Scientist: The target is a STAS domain-containing protein from Streptomyces: MNTQPSARVHSYEERGTFVVVVSGEFDMEEQELLLAAWGEAERRNLPVTAVDLSGVTFGDSSFIHGLSQGWLRHRDSGRKLVLAGPLHPRLEMLLDLTGVLEHFDTVASLADALTDSPEEPAG

The starting minibinder is: SLSAAELQREFDEASREFSRVLREIRREREEEEEEEEEEDEEYYTPEEVARIKAAFPEYKELQILVLLN

Computed backbone of the complex, before any changes:
Amino acid sequence: MNTQPSARVHSYEERGTFVVVVSGEFDMEEQELLLAAWGEAERRNLPVTAVDLSGVTFGDSSFIHGLSQGWLRHRDSGRKLVLAGPLHPRLEMLLDLTGVLEHFDTVASLADALTDSPEEPAG
Amino acid sequence: SLSAAELQREFDEASREFSRVLREIRREREEEEEEEEEEDEEYYTPEEVARIKAAFPEYKELQILVLLN
């Protein structure tokens, strides 16, 4: 048997912030989980979503697209999306090379993301 | 003007090619570590960056079009 789970995505609410935790190697199968998390953030209508990427060891086109979909959905609804590190150096470089990183608010850790939120409701 | 179904197929193809490049780089690093060195470059090398940059533009163009639909 060669089937192994590549990544885990789970979410919860803490201190008025929606938290999404991603770990492992992210691929196309996990993209649906991330999309479901964006939908749950919308259903709860929380002003901030923090995505903890500190456990991510690899990402491909599905990871980039999944984050981009999250960015667009949060922007369109006036909610804030924050990426929490520390990022794996190659993952950070990939996001930087693709021009994706510059569009995100990034903080050094999940704890930092939670310290500053919730700050503003969406307009 | 591509239909939505045609656009999605083109995006899926570009996504797979971009992912193939990234996964090929990872496989090559794993093979090198197993055979010779335990040095693990924390960053992509300039050669690897060039491969990523060559594959990314088509994916990005199609991603923007898909996201706008």
């Amino acid at each position: 048997m060669n089937t192994q789970p590549s990544a885990r995505v789970h979410s919860y609410e803490e201190r008025g912030t929606f938290v999404v935790v991603v770990s492992g190697e992210f691929d196309m199968e996990e993209q649906e989980l991330l999309l479901a998390a964006w939908g749950e953030a919308e259903r709860r209508n929380l002003p901030v979503t923090a995505v903890d990427l500190s456990g991510v060891t690899f990402g491909d086109s599905s990871f980039i697209h999944g984050l981009s979909q999250g960015w667009l959905r949060h922007r369109d609804s006036g909610r804030k999306l924050v990426l929490a590190g520390p990022l794996h150096p190659r993952l950070e470089m990939l996001l930087d090379l693709t021009g994706v990183l510059e569009h995100f608010d990034t903080v050094a850790s999940l704890a930092d993301a939670l310290t500053d939120s919730p700050e503003e409701p969406a307009g | 003007s591509l239909s939505a179904a045609e656009l999605q197929r083109e995006f899926d193809e570009a996504s797979r090619e971009f992912s193939r490049v990234l996964r090929e780089i990872r496989r090559e690093r794993e093979e090198e570590e197993e055979e010779e060195e335990e040095e693990d470059e924390e960053y992509y090398t300039p050669e690897e960056v060039a491969r990523i940059k060559a594959a990314f533009p088509e994916y990005k163009e199609l991603q923007i079009l898909v996201l706008l639909n």

Colleague: Every structure and outcome here is a computer prediction, not a laboratory measurement.

Scientist: Take E41N, Y44Q, F56K and Y59E. On the target, the binder's loop residues E41 and Y44 contact R90, while second-helix F56 touches T98 and Y59 touches S61, I64 and H65. Which binds more tightly, mutant or parent?

Colleague: The parent sequence, by a wide predicted margin. The mutant finds no reliable pose, perhaps because three aromatic contacts turn polar at once.

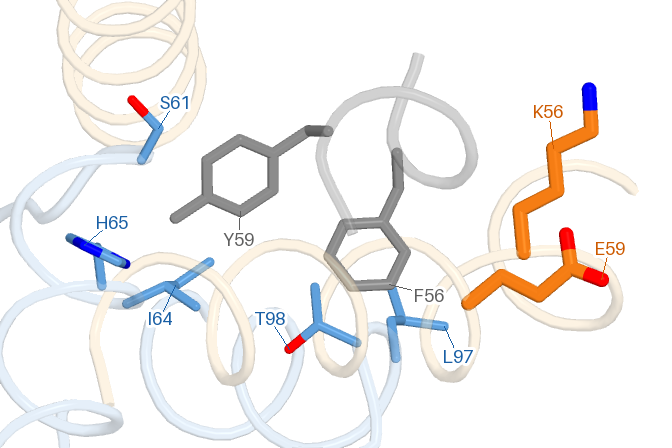
Y59E and F56K overlaid on the parent's pose near target S61, I64 and T98, with old side chains gray, new ones orange and target residues blue. The close-ups each come from a single predicted structure, whose polar contacts are dashed; the text follows the consensus of the predictions, so the two can differ.

Scientist: Binder R29, in the first helix, lies against the target's like-charged R90, and V49 against its L97. Do R29F and V49A weaken binding?

Colleague: Yes, greatly, in the prediction. No dependable complex forms. Alanine may be too short to cover L97, though I can't separate the swaps.

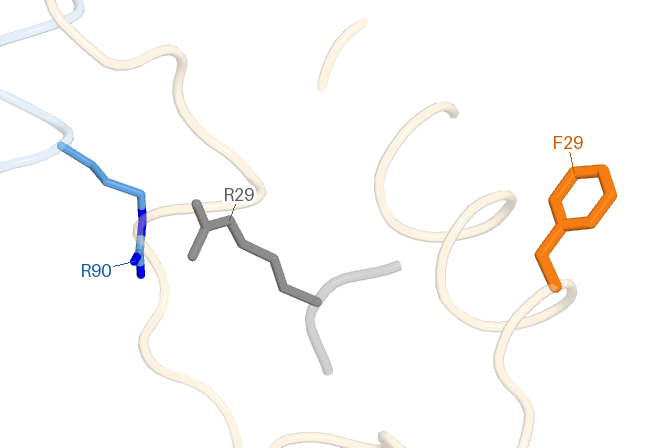
R29F overlaid on the parent's pose beside target R90.

Scientist: Are F11D, R26F, D40Y and F56L likely to strengthen binding? F11 touches target H65 and F56 target T98, while R26 and D40 form salt bridges with target E25 and R90.

Colleague: No, they probably weaken it severely. The binder's placement becomes uncertain, and giving up both charge pairs could contribute.

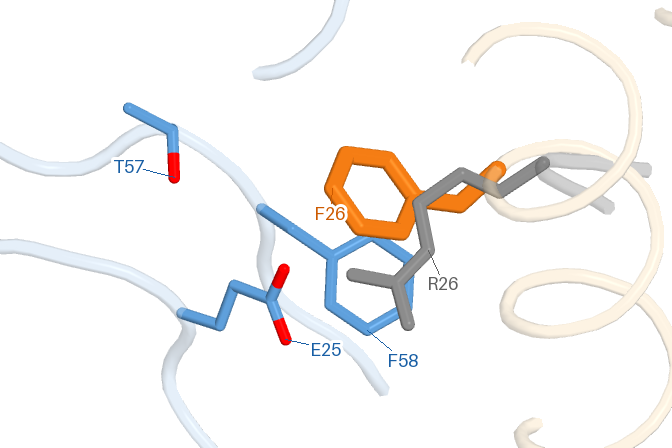
R26F near target E25 and F58.

Scientist: R23 pairs with target D60, and Y44, V49 and Y59 rest on target M93, L97 and I64. Do R23H, Y44E, V49M and Y59D make the binder less effective?

Colleague: Yes, far less, as modelled, with no convincing pose. Acids are plausibly poor replacements for rings that cover hydrophobic side chains.

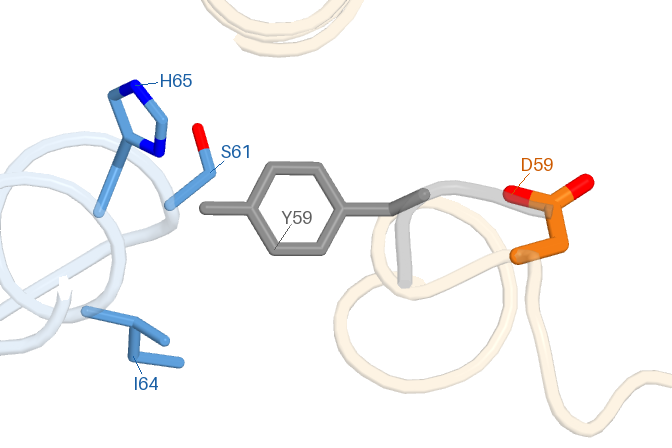
Y59D overlaid on the parent's pose near target S61, I64 and H65.

Scientist: Compare R29F, D40E, Y59F and K60L with the parent. R29 and D40 meet target R90, Y59 hydrogen-bonds to the target backbone, and K60 has no steady partner. Which binds better?

Colleague: The mutant is predicted to, and becomes the parent sequence. F29 packs on R90 without repelling it, and F59 lies on S61 and I64 without the hydrogen bonds. Neither E40 nor L60 holds a steady contact. Relieving the repulsion may help, but no swap is isolated.

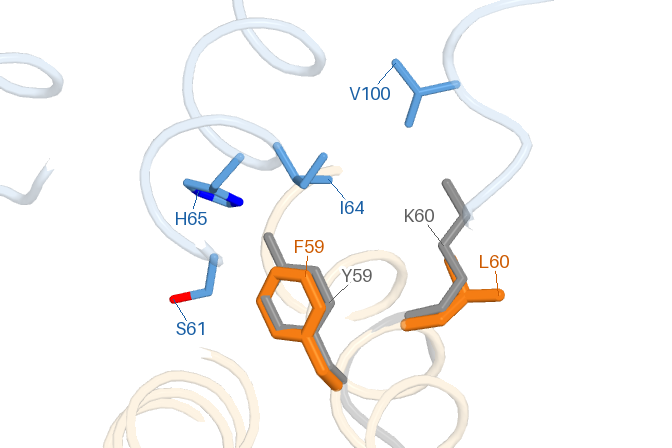
Y59F and K60L near target S61, I64, H65 and V100.

Scientist: Binder S19 hydrogen-bonds to target D60 and S61, and Y43 covers target P89 and M93. Do S19N and Y43G make a weaker binder?

Colleague: Yes, a much weaker one is expected. N19 keeps the bonds to S61 but not to D60, and the binder's S15 loses its backbone bond to S61. G43 only grazes the target. Losing the ring probably uncovers that patch and loosens the loop.

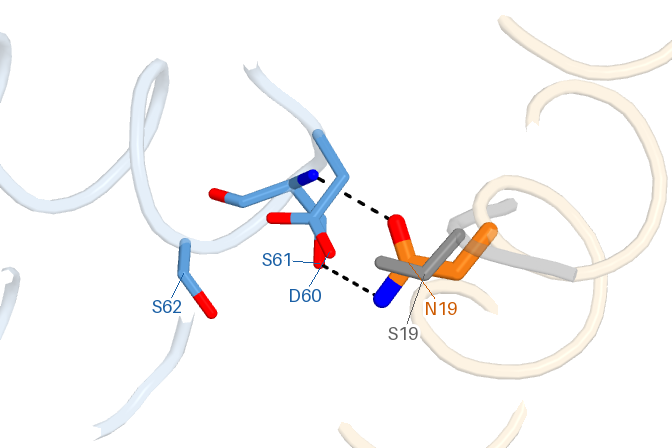
S19N beside target D60, S61 and S62.

Scientist: Would F11N, L22E, Y43Q and L67H strengthen binding? F11 and L67 touch target H65, Y43 target M93, and L22 sits among target F58, D60 and L94.

Colleague: No, they probably weaken it sharply, and no trustworthy pose emerges. All four reduce hydrophobic surface, and E22 would put an acid beside D60.

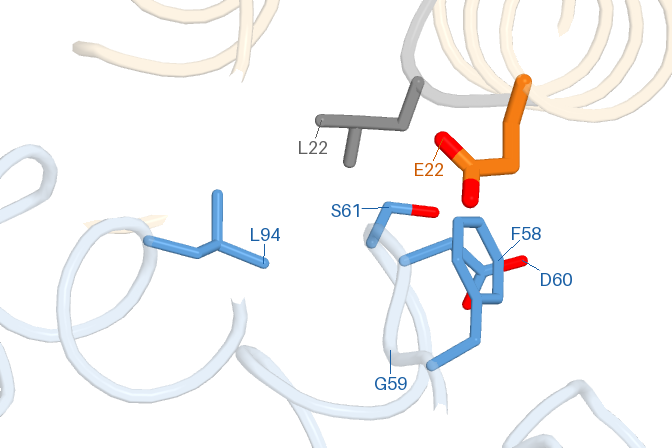
L22E overlaid on the parent's pose among target F58, D60 and L94.

Scientist: Do F18I, F29N, F59W and Q63E reduce the binder's effectiveness? F18 and F59 touch target S61, F29 target R90, and Q63 hydrogen-bonds to target H65 and S68.

Colleague: Yes, computed binding falls. I18 still touches S61 and E63 keeps the hydrogen bonds. However, N29 hardly reaches R90, W59 holds only I64, and E63 no longer packs on H65. Thinner packing may explain the drop.

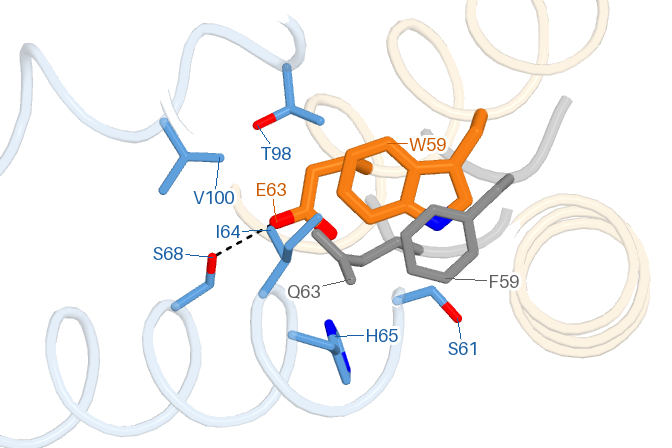
Q63E and F59W near target S61, I64, H65 and S68.

Scientist: Binder I52 brushes target L94 and L97, and F56 touches target T98. With I52Y and F56L, does mutant or parent bind more tightly?

Colleague: The prediction strongly favors the parent sequence. The mutant has no settled placement. Tyrosine might crowd the leucines, but the contacts don't establish that.

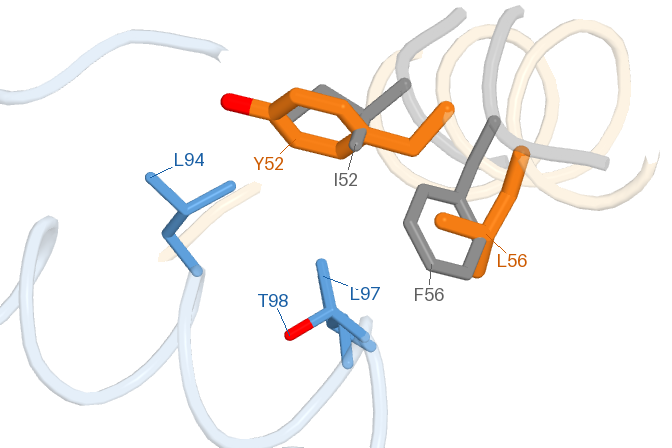
I52Y and F56L near target L94, L97 and T98.

Scientist: Do F11N, F29Q, Q63V and L68E weaken binding? F11 and Q63 meet target H65, F29 meets target R90, and L68 has no regular contact.

Colleague: Yes, the predicted loss is large. Q29 gains a hydrogen bond to R90 and E68 skims target R75, but N11 scarcely touches H65, V63 cannot hydrogen-bond to it, and the binder's L67 leaves it. The grip around that histidine seems to unravel.

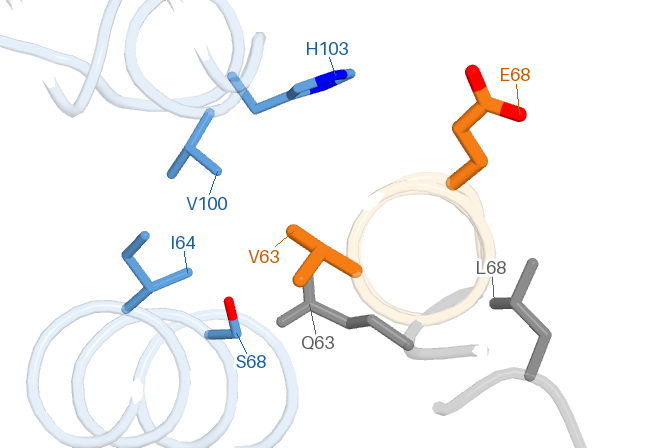
Q63V and L68E near target I64, S68 and V100, with the parent overlaid on the mutant's pose.

Scientist: Are S19N and F29R likely to help? They replace the serine bonded to target D60 and S61 and the ring on target R90.

Colleague: No, binding is probably weaker. R29 restores the like-charge pairing, and N19 again lacks the bond to D60. Binder S15 loses its bond to S61 in both S19N mutants, suggesting that asparagine is too large here.

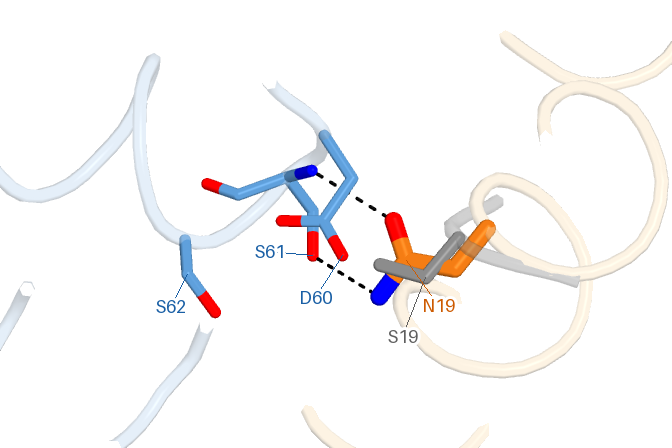
S19N next to target D60, S61 and S62.

Scientist: F18 packs against target S61, and E48 now forms a salt bridge with target R90. Do F18Y and E48D leave the binder less effective?

Colleague: Yes, much less in the prediction, which yields no credible complex. The added hydroxyl may fit poorly, or the shorter acid may miss R90.

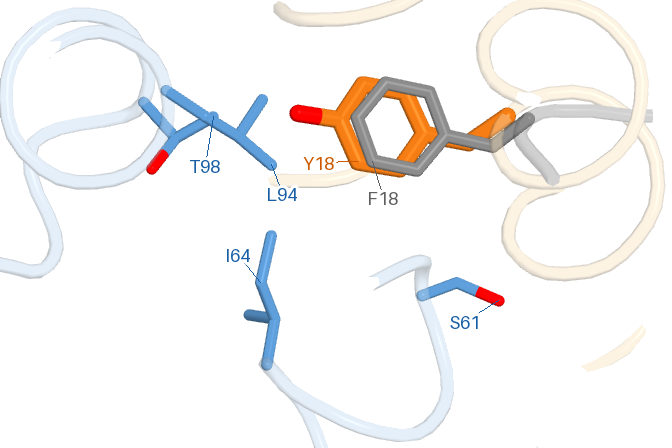
F18Y near target S61, I64, L94 and T98.

Scientist: Which binds better, the parent or L22D with F59I? L22 contacts target F58, D60 and L94, and F59 target S61 and I64.

Colleague: The parent sequence is expected to, by far. The mutant's position is unresolved. Like glutamate earlier, aspartate would bring negative charge into a largely hydrophobic site beside D60.

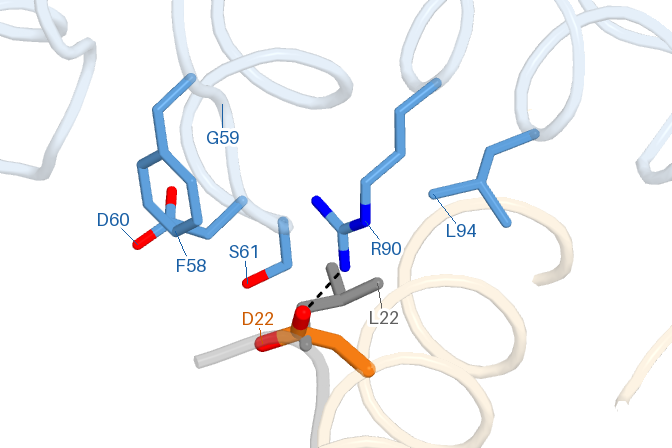
L22D among target F58, D60 and L94.

Scientist: Do F11Y, E41K, E48Q and F59Y make a weaker binder? F11 touches target H65, E41's backbone and E48's side chain hold target R90, and F59 covers target S61 and I64.

Colleague: Yes, far weaker, as computed. Y11 adds a hydrogen bond to H65 and K41 keeps the backbone bond, but Q48 and Y59 have no steady contacts, and binder Q63 lets go of H65. Tyrosine made contact at 59 in the starting design, so its hydroxyl alone is an unlikely explanation.

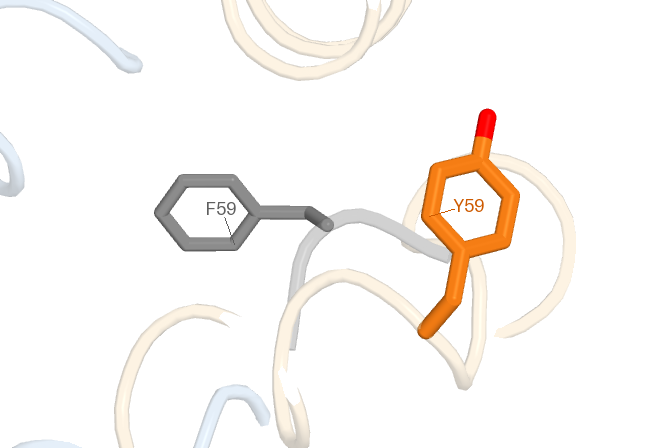
F59Y, with the parent overlaid on the mutant's pose and no target residue close enough to draw.

Scientist: Might I25L, F29M, E42S and V49K strengthen binding? I25 grazes target R90, F29 and E42 contact it, and V49 rests on target L97.

Colleague: No, they probably weaken it greatly, leaving no clear binding mode. A lysine against hydrophobic L97 is one suspect.

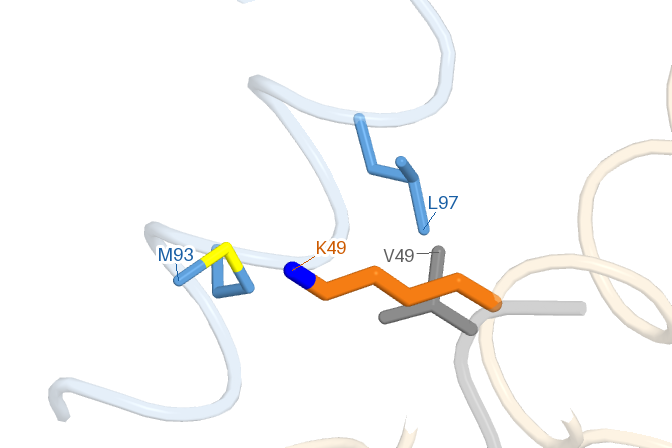
V49K near target M93 and L97.

Scientist: Do F11W, F29L, Y43L and I52T make the binder less effective? The rings touch target H65, R90 and M93 respectively, and I52 lies just within reach of target L97.

Colleague: Yes, predicted binding drops steeply, and the pose is unreliable. These sites may need particular shapes as well as hydrophobicity, though the cause is unclear.

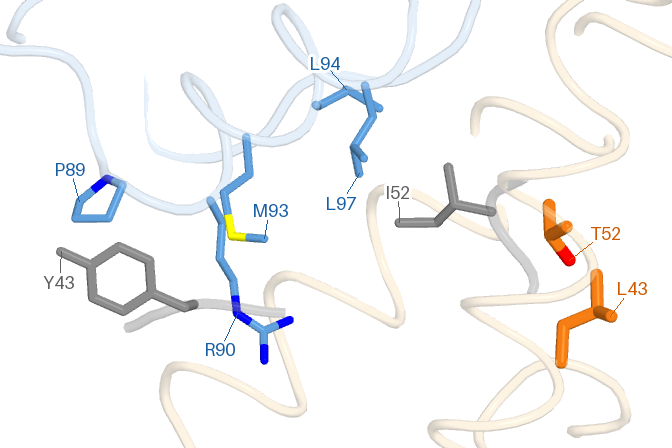
Y43L and I52T overlaid on the parent's pose near target P89, M93 and L97.

Scientist: Compare S19Q and E42F with the parent, where S19 bonds to target D60 and S61, and E42 touches target P89 and bonds to R90 backbone to backbone. Which binds more tightly?

Colleague: The parent sequence, with a large modelled advantage. The mutant can't be placed with confidence. Glutamine fits the suspicion that position 19 has little room, although E42F could also matter.

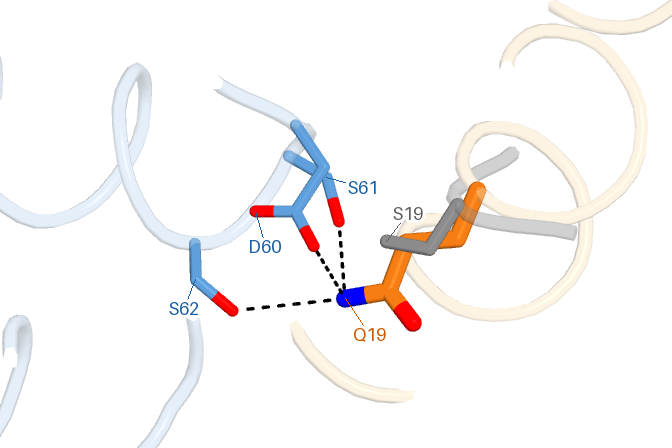
S19Q beside target D60, S61 and S62.

Scientist: Do L22V and F29R weaken binding? L22 spans target F58, D60 and L94, and F29 lies on target R90.

Colleague: Yes, it is predicted to be weaker. V22 reaches only F58, and R29 again faces a like charge. Both probably cost something, even though binder I52 now packs on L94.

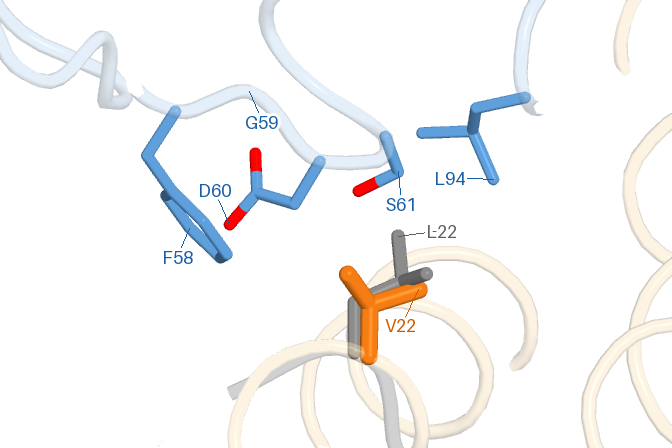
L22V near target F58, D60 and L94.

Scientist: Are S15A and F56S likely to strengthen binding? S15's backbone hydrogen-bonds to target S61, and F56 packs on target T98.

Colleague: Yes, likely, and this becomes the parent sequence. A15 keeps the backbone bond and favors a helix. S56 only brushes T98, but binder F18 now packs there, and I52 settles on target L97. Removing the ring may let its neighbors seat better, though the swaps share the credit.

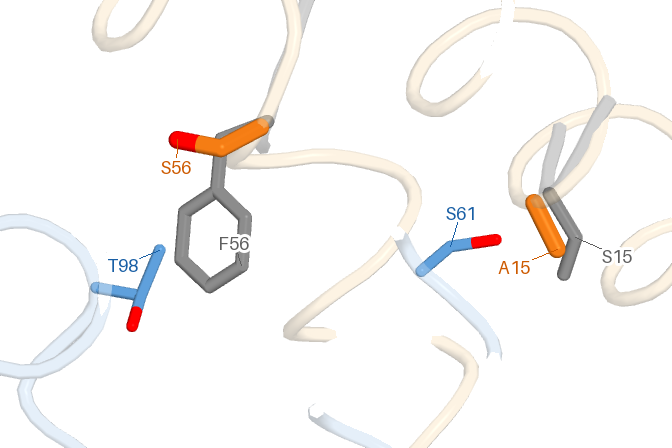
S15A and F56S near target S61 and T98.

Scientist: Which design is best overall?

Colleague: That one, which carries S15A, R29F, D40E, F56S, Y59F and K60L. It has a confidently modelled interface and is predicted to bind far better than the starting design: SLSAAELQREFDEAAREFSRVLREIRREFEEEEEEEEEEEEEYYTPEEVARIKAASPEFLELQILVLLN

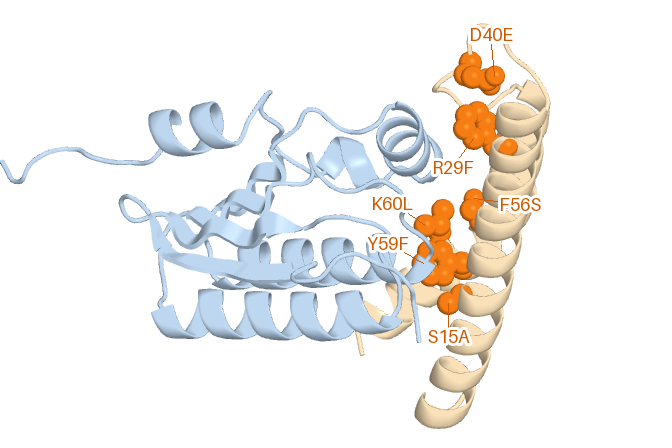
The final complex, with the target pale blue, the binder pale orange and the changed side chains as orange spheres.

Scientist: So what does this target want from a binder?

Colleague: The predictions favor hydrophobic cover with a few well-placed polar contacts, though every mutant combines swaps, so individual preferences are inferences.

Around target D60 and S61, they favor small binder residues at 15 and 19, with serine at 19 bonding to both. Leucine at 22 spans target F58 and L94, while arginines at 23 and 26 pair with target D60 and E25.

Phenylalanines at binder 18 and 59 cover target I64, and the binder's F11, Q63 and L67 surround target H65. Target R90 suits a ring at 29, an acid at 48 and a backbone bond from 42. Tyrosines at 43 and 44 cover target M93, and aliphatic side chains at 49 and 52 cover target L97. Position 56 needs no ring.

The predictions argue against acids at 22 or 59, longer side chains at 19, positive charge at 29, and stripping the packing from target H65 or M93.